# Minibinder mutations against a Fagaceae ankyrin repeat protein

A methionine, flanked by leucines and a phenylalanine, marks a largely helical site on the target, an ankyrin repeat-containing protein from Fagaceae. Every structure and binding outcome described here is computed, not measured.

Target sequence: MASMPESDDKLNGELYNALLKEEMENVIKLCERVPDRAMHVVTIHKDTVLHLATYSKQAELVLGLMQALPDPLTEKMTCKNDTGNTVLHEAATLDDDCSVQIAKKMLEKAPELLNICNELGESVLFQAARYGKTRIFDFLADKISEYDVAEQKQFSQRTDKTTMLHIAILARHFGKFPPAHTYNY

Starting binder: VNWNLPPGMTADEFERFIDPIYAFFVRNMGPEPDDYGDEEEDDLIPPLELSPRRLHRKFKRDMREYKRQQ

In silico complex, binder last:
């Protein structure tokens, strides 16, 4: 029981290739062949089909996969990949034209996603700030505003105490590590 | 001021992105100290060492200067 069946390895390869080629109908069809559907783990880094579709910004596919997801499997939507990211962390990096629609659907299916942090202690709100995604940031901030003020504080810092304000201002300032023109304070 | 704006973003867009983040952060912070000192003193502190309020103050000042250079 420690090894995966050969048919699962082959199917994972087909899923991964279909995802890379953005073959939406083929991805959906292949997901029907596995018990976990869109929550099926495809990569050695514990990415599910839904993680990969979201990360690769295939918005129509993400919506289709969630629409096809059987209700009992929604409990698996909180699963983390190797960096501790949930599908909502990946959604926080989507473009403004689709991000809120996808995040709404994810939160309808699994409201607890709002509260899960990745391995760096980054909330989904922090992720939106880090990647400069204004529409989803505002949407998530609005949802979080329903919490007590003390509880809201946890969403604005990661484990190393870096704040989302610092990351949003300074990471974008430098691009890669600070160029020579910013070394002299 | 030596700024590298995020790719595809104007200075006004960058401010419109940052200001809501700051507003959310301030809502969850304690009372603001009465005196932050002179704004020019913010330039003497490495940006990573500035408090969130001082960092935002420096950011707004630097954005005003960036826009004047346009």
């Amino acid at each position: 029981m420690a090894s995966m069946p050969e048919s699962d390895d082959k199917l994972n390869g087909e899923l991964y290739n279909a995802l890379l080629k953005e073959e939406m109908e083929n991805v959906i069809k292949l997901c029907e062949r596995v018990p976990d559907r869109a929550m099926h783990v495809v990569t050695i880094h514990k990415d599910t089909v839904l993680h990969l579709a979201t990360y690769s910004k295939q918005a129509e596919l993400v919506l289709g996969l969630m629409q096809a997801l059987p209700d009992p499997l929604t409990e698996k939507m909180t699963c983390k990949n190797d960096t501790g990211n949930t599908v909502l962390h990946e959604a926080a990096t989507l473009d403004d034209d689709c991000s809120v629609q996808i995040a709404k659907k994810m939160l309808e299916k699994a409201p607890e996603l709002l509260n899960i942090c990745n391995e760096l202690g980054e909330s989904v709100l922090f992720q939106a700030a880090r990647y400069g995604k204004t529409r989803i940031f505002d949407f998530l901030a609005d949802k979080i505003s329903e919490y007590d003020v003390a509880e809201q504080k946890q969403f604005s810092q990661r484990t190393d105490k870096t704040t989302m304000l610092h990351i949003a201002i300074l990471a974008r300032h430098f691009g890669k590590f600070p160029p020579a023109h910013t070394y002299n304070y | 001021v030596n700024w590298n704006l995020p790719p595809g973003m104007t200075a006004d867009e960058f401010e419109r992105f940052i200001d809501p983040i700051y507003a959310f952060f301030v809502r969850n912070m304690g009372p603001e100290p009465d005196d932050y000192g002179d704004e020019e003193e913010d330039d003497l502190i490495p940006p990573l060492e500035l408090s969130p309020r001082r960092l935002h103050r420096k950011f707004k000042r630097d954005m005003r200067e960036y826009k004047r250079q346009q």

All mutations are in the 70-residue binder, and every residue cited with a number above 70 belongs to the target.

## p.Phe17Ile+p.Ile21Tyr+p.Arg27Tyr+p.Phe59Leu

Problem: On binder helix 1, Phe17 rests against Ala129, Gly132 and Ala168, Ile21 meets Ala129, Phe137, Met164 and Leu165, and Arg27 grazes the target. Phe59, on helix 3, touches Ile169. Would this mutant outcompete the starting design?

Solution: No, it is predicted to lose by a wide margin, with no reliable bound structure. Tyrosine may crowd the nonpolar site of Ile21, but any of the mutations could contribute.

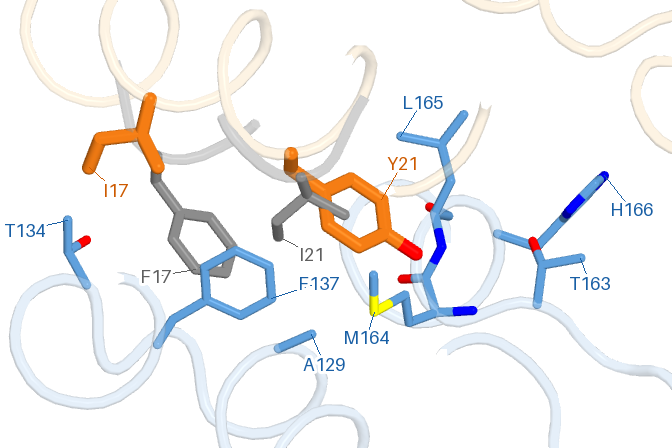
p.Phe17Ile+p.Ile21Tyr laid onto the earlier pose near Ala129, Phe137 and Met164, with old side chains gray, new ones orange and target residues blue. Only one of the repeated predictions is pictured each time, with dashes for its possible hydrogen bonds; the description keeps to bonds found in a majority of the models.

## p.Phe17Asp+p.Ile45Thr+p.Leu50Arg

Problem: Phe17 covers Ala129, Gly132 and Ala168. In a binder loop, Ile45 has no lasting contact, while the Leu50 backbone hydrogen-bonds to His166. Does this mutant outperform the starting design at binding?

Solution: No, it is expected to underperform badly, and its placement is uncertain. Putting aspartate's charge against a nonpolar patch is one likely cost.

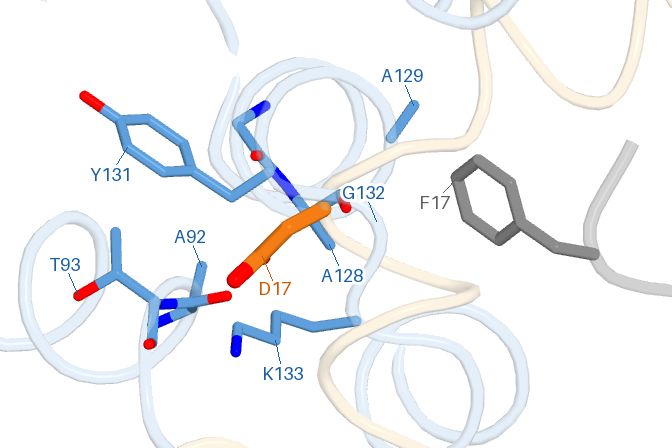
p.Phe17Asp laid onto the earlier pose near Ala129 and Gly132.

## p.Trp3Ala+p.Phe24Ile+p.Arg27Tyr+p.Asn28Glu

Problem: Trp3, in the N-terminal loop, touches His173. Along helix 1, Phe24 contacts Leu125, Ile144, Gln152 and Met164, Arg27 skims the surface, and Asn28 meets Val149 and Lys153. Do these mutations compromise binding relative to the start?

Solution: Yes, predicted binding suffers severely, and no dependable complex emerges. Losing two aromatic rings may remove too much contact surface.

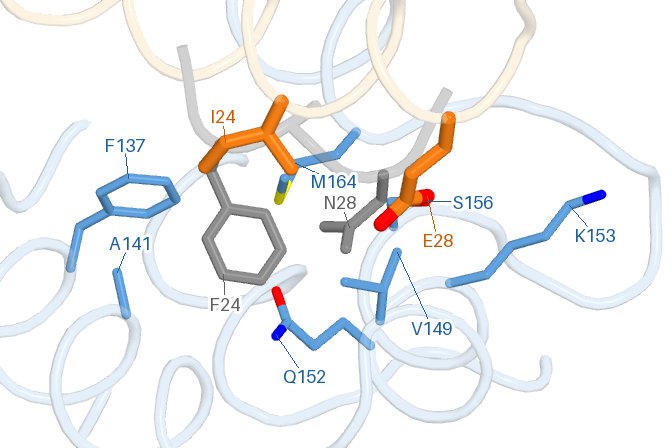
p.Phe24Ile+p.Asn28Glu beside Gln152, Lys153 and Met164.

## p.Ile18Phe

Problem: Ile18, on helix 1, sits against Ala168 and Ile169. Is phenylalanine here an upgrade over the start?

Solution: No, it is a steep predicted downgrade, with no trustworthy placement. Both side chains are hydrophobic, so the ring's size or shape is probably at fault.

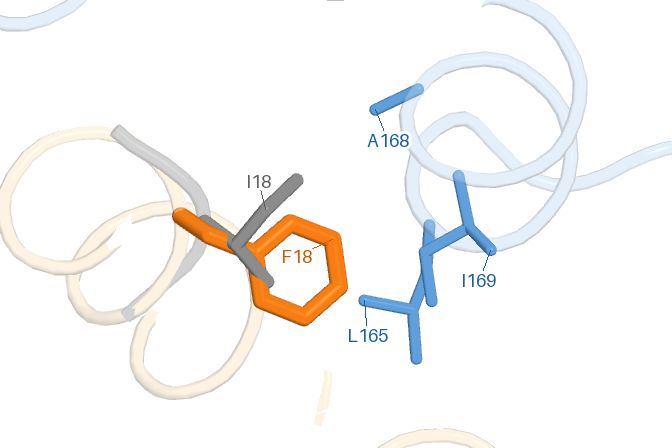
p.Ile18Phe beside Leu165, Ala168 and Ile169.

## p.Asn28Val

Problem: Asn28, late in helix 1, touches Val149 and Lys153. Would the valine mutant outcompete the starting design?

Solution: Yes, the prediction is that it would. Val28 lies against Gln152 and Lys153, and Met29 now reaches Lys153 too. Valine plausibly suits the hydrocarbon stems of these polar side chains. This mutant becomes the best design so far.

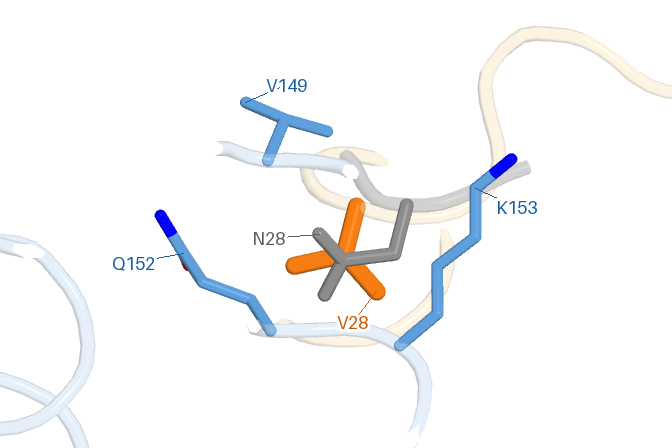
p.Asn28Val beside Val149, Gln152 and Lys153.

## p.Tyr22Met+p.Phe24Asp+p.Leu50Ala

Problem: On helix 1, Tyr22 touches Leu165, and Phe24 now meets Leu125, Ala141 and Met164. The Leu50 backbone bonds to His166. Does this mutant outperform the best design so far?

Solution: No, its computed binding is far poorer, without a credible bound arrangement. Aspartate among nonpolar neighbors is a suspect, though this mutant cannot single it out.

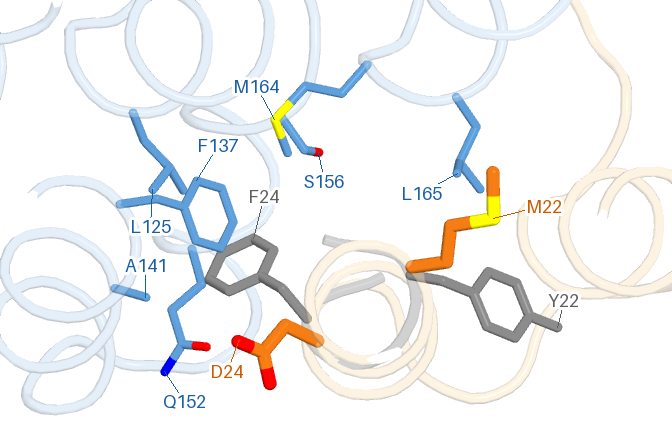
p.Tyr22Met+p.Phe24Asp near Leu125, Met164 and Leu165.

## p.Phe59Tyr

Problem: Phe59 leans on Ile169 from helix 3. Does tyrosine compromise binding relative to the best design so far?

Solution: No, predicted binding roughly matches. Tyr59 still touches Ile169, suggesting that the ring matters more than the added hydroxyl. Elsewhere, Phe24 gains Gln152 and Trp3 loses Ile169. Phe59 stays.

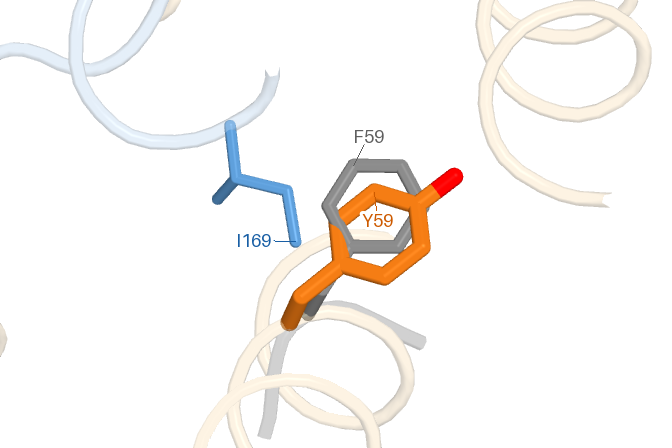
p.Phe59Tyr beside Ile169.

## p.Phe24Asp

Problem: Phe24 nestles among Leu125, Ala141 and Met164. Is aspartate here, on its own, an upgrade over the best design so far?

Solution: No, it is a large predicted downgrade, leaving the binder without a reliable position. This patch probably needs a bulky nonpolar partner and offers little to offset a buried charge. The mutation alone could explain the earlier triple mutant containing it.

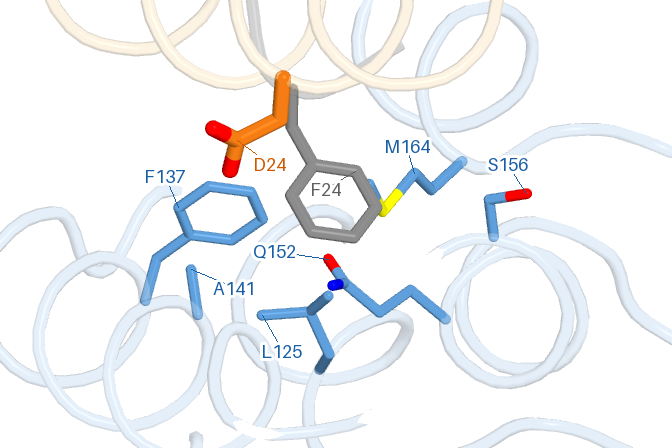
p.Phe24Asp laid onto the earlier pose near Leu125, Ala141 and Met164.

## p.Phe17Gln+p.Pro20Arg+p.Pro47Leu

Problem: Phe17 contacts Ala129 and Gly132, Pro20 in the same helix only brushes Phe137 and Asp138, and loop residue Pro47 touches Leu170. Would this mutant outcompete the best design so far?

Solution: Yes, it is expected to. Gln17 hydrogen-bonds to Thr134 and the Gly132 backbone, Arg20 forms a salt bridge with Asp138, and Leu47 spans Leu170 and His173, although Trp3 loses Ile169. Removing a proline may also steady helix 1. The credit cannot be divided, and all three mutations are carried forward.

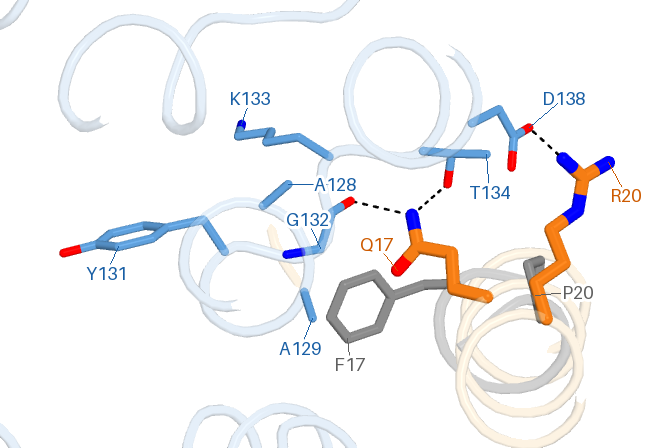
p.Phe17Gln+p.Pro20Arg near Gly132, Thr134 and Asp138.

## p.Asn4Trp+p.Phe14Tyr+p.Leu48Tyr+p.Leu55Tyr

Problem: Asn4 shares a backbone hydrogen bond with Arg172, which Phe14 touches from helix 1. Loop residue Leu48 meets His166 and Leu170, and Leu55 on helix 3 meets Leu165, His166 and Ile169. Does this mutant outperform the best design so far?

Solution: No, it is predicted to underperform greatly. Trp4, Tyr14 and Tyr55 keep the old contacts, and some new ones appear, but Tyr48 has no steady partner. Poor fit at position 48 is a possible cause, though not an isolated one.

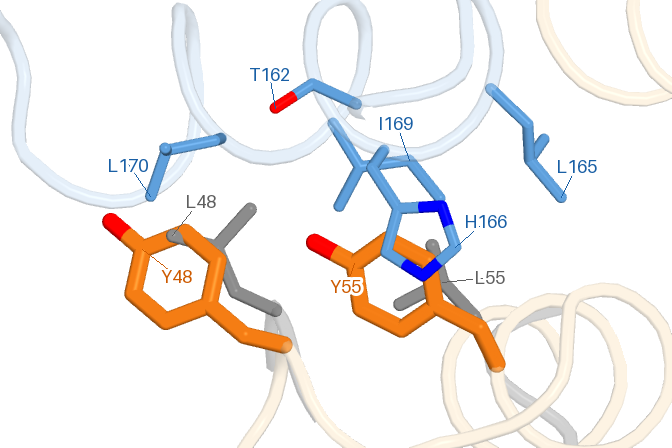
p.Leu48Tyr+p.Leu55Tyr near His166, Ile169 and Leu170.

## p.Val1Leu+p.Gln17Met+p.Arg20Leu

Problem: Val1 touches His173, Gln17 bonds to Gly132 and Thr134, and Arg20 pairs with Asp138. Do these mutations compromise binding relative to the best design so far?

Solution: No, modelled binding is about equal. Leu1 and Leu20 make only glancing contact, but Met17 lies along Gly132, Lys133, Thr134 and Phe137, and Leu48 reaches Tyr183. Added packing may offset the lost polar bonds. The mutations are not kept.

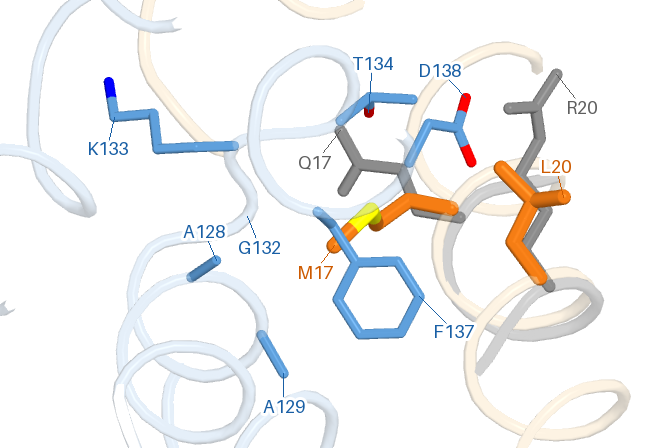
p.Gln17Met+p.Arg20Leu near Thr134, Phe137 and Asp138.

## p.Asn2Ala+p.Trp3His+p.Ile21Met

Problem: Asn2 pairs backbones with Phe174, Trp3 touches Arg172, and Ile21 sits among Ala129, Phe137, Met164 and Leu165. Is this mutant an upgrade over the best design so far?

Solution: No, it is a predicted sideways move and is set aside. Ala2 bonds to the Gly175 backbone instead, His3 touches Phe174, and Met21 trades Leu165 for Ala168. The loop seems adaptable, and flexible methionine apparently fills isoleucine's role.

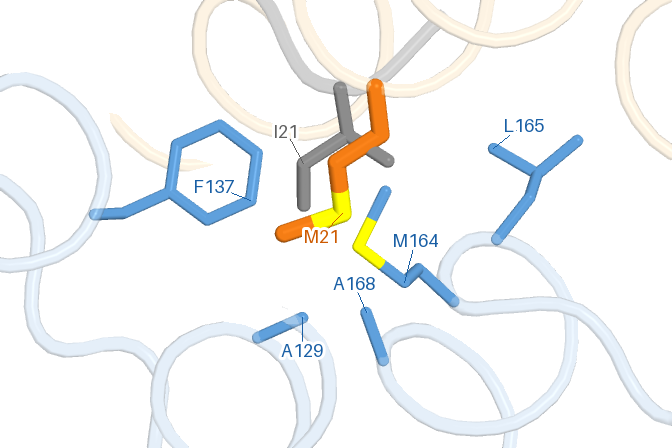
p.Ile21Met among Ala129, Phe137, Met164, Leu165 and Ala168.

## p.Asn4Glu+p.Phe14Glu+p.Tyr22Leu

Problem: The Asn4 backbone and Phe14 both engage Arg172, while Tyr22 touches Leu165. Would this mutant outcompete the best design so far?

Solution: No, it is expected to lose heavily. Glu14 forms a salt bridge with Arg172 and Leu22 retains Leu165, but Glu4 loses the backbone bond and Val1 leaves His173. The new charge pair may not repay a loosened N-terminal loop and two lost rings.

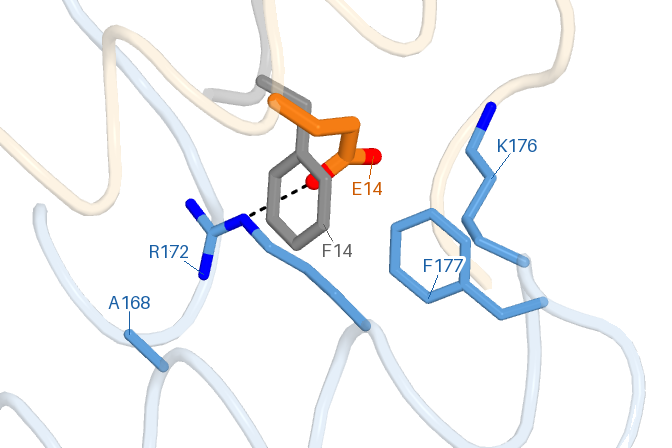
p.Phe14Glu near Arg172, Lys176 and Phe177.

## p.Asn4Thr+p.Gln17Asp+p.Phe25Val+p.Phe59Asp

Problem: Asn4 bonds to Arg172, and Gln17 to Gly132 and Thr134. Phe25 on helix 1 touches Thr163, and Phe59 covers Ile169. Does this mutant outperform the best design so far?

Solution: No, it falls far behind in the prediction and cannot be placed reliably. Aspartate at 17 again accompanies a large loss, but a charge beside Ile169 or the smaller Val25 could matter as much.

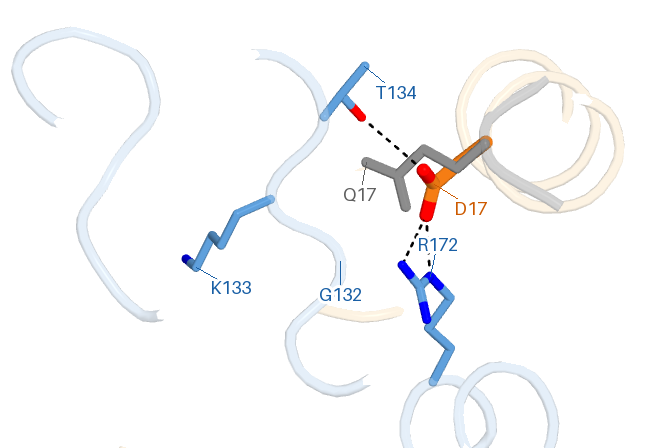
p.Gln17Asp near Gly132, Lys133 and Thr134.

## p.Leu5Phe+p.Gln17Phe+p.Phe24Trp+p.Met29Phe

Problem: Loop residue Leu5 grazes Arg172. On helix 1, Gln17 bonds to Gly132 and Thr134, Phe24 meets Leu125, Ala141 and Met164, and Met29 touches Lys153. Do these mutations compromise binding relative to the best design so far?

Solution: No, predicted binding improves. Phe17 spreads over Ala129, Gly132, Lys133, Thr134 and Phe137. Trp24 contacts Leu125, Gln152, Ser156 and Met164, Phe29 meets Lys153 and Ser156, and Phe5 remains peripheral. Phe25 gains Ser156 and Met164, while Tyr22 loses Leu165 and Pro52 loses His166. Broader aromatic coverage plausibly explains the gain, and all four mutations are kept.

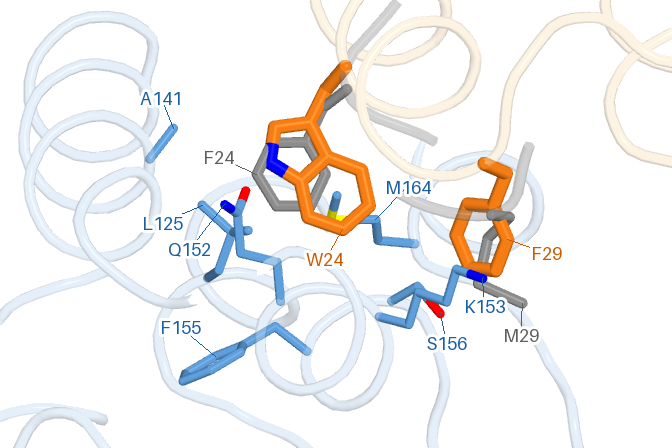
p.Phe24Trp+p.Met29Phe near Leu125, Lys153, Ser156 and Met164.

## p.Lys58Glu

Problem: Lys58, on helix 3, lightly brushes His173. Is glutamate here an upgrade over the best design so far?

Solution: No, it is a predicted downgrade, so Lys58 stays. Glu58 has no lasting target contact, while the Leu48 backbone gains a hydrogen bond to His166. These contacts do not explain the loss.

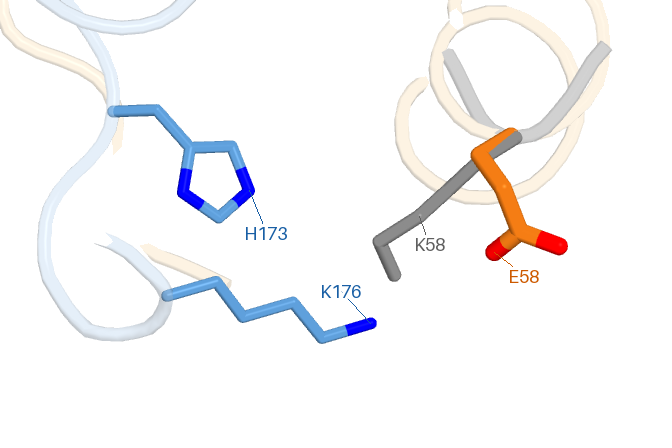
p.Lys58Glu near His173 and Lys176.

## What does this target want from a binder?

The best design overall differs from the start by p.Leu5Phe+p.Pro20Arg+p.Phe24Trp+p.Asn28Val+p.Met29Phe+p.Pro47Leu. Its predicted binding is far better, and its interface is modelled with confidence.

Final binder: VNWNFPPGMTADEFERFIDRIYAWFVRVFGPEPDDYGDEEEDDLIPLLELSPRRLHRKFKRDMREYKRQQ

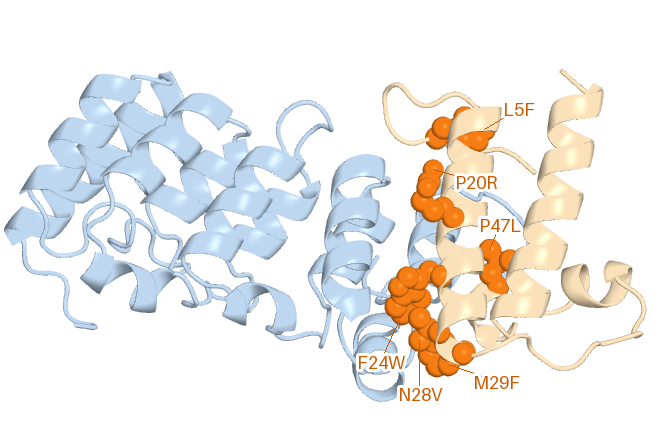
The final complex, with the target pale blue, the binder pale orange and side chains that differ from the start as orange spheres.

The predictions favor a hydrophobic face on helix 1: isoleucine at 18, isoleucine or methionine at 21, and a large aromatic at 24 against Leu125 and Met164. Val28 helps on its own beside Gln152 and Lys153, and Phe25 and Phe29 extend the face. Position 17 accepts phenylalanine, methionine or hydrogen-bonding glutamine. Arg20 pairs with Asp138, although a mutant lacking that bridge fares similarly.

Beyond this helix, the favored design keeps Leu47 and Leu48 on Leu170, Leu55 and an aromatic at 59 on Ile169, and N-terminal backbone bonds to Arg172 and Phe174.

The predictions argue most directly against phenylalanine at 18 and aspartate at 24, and less strongly against glutamate at 58. Aspartate at 17, tyrosine at 21 or 48, and glutamate at 4 also look risky, though they appear only alongside other mutations.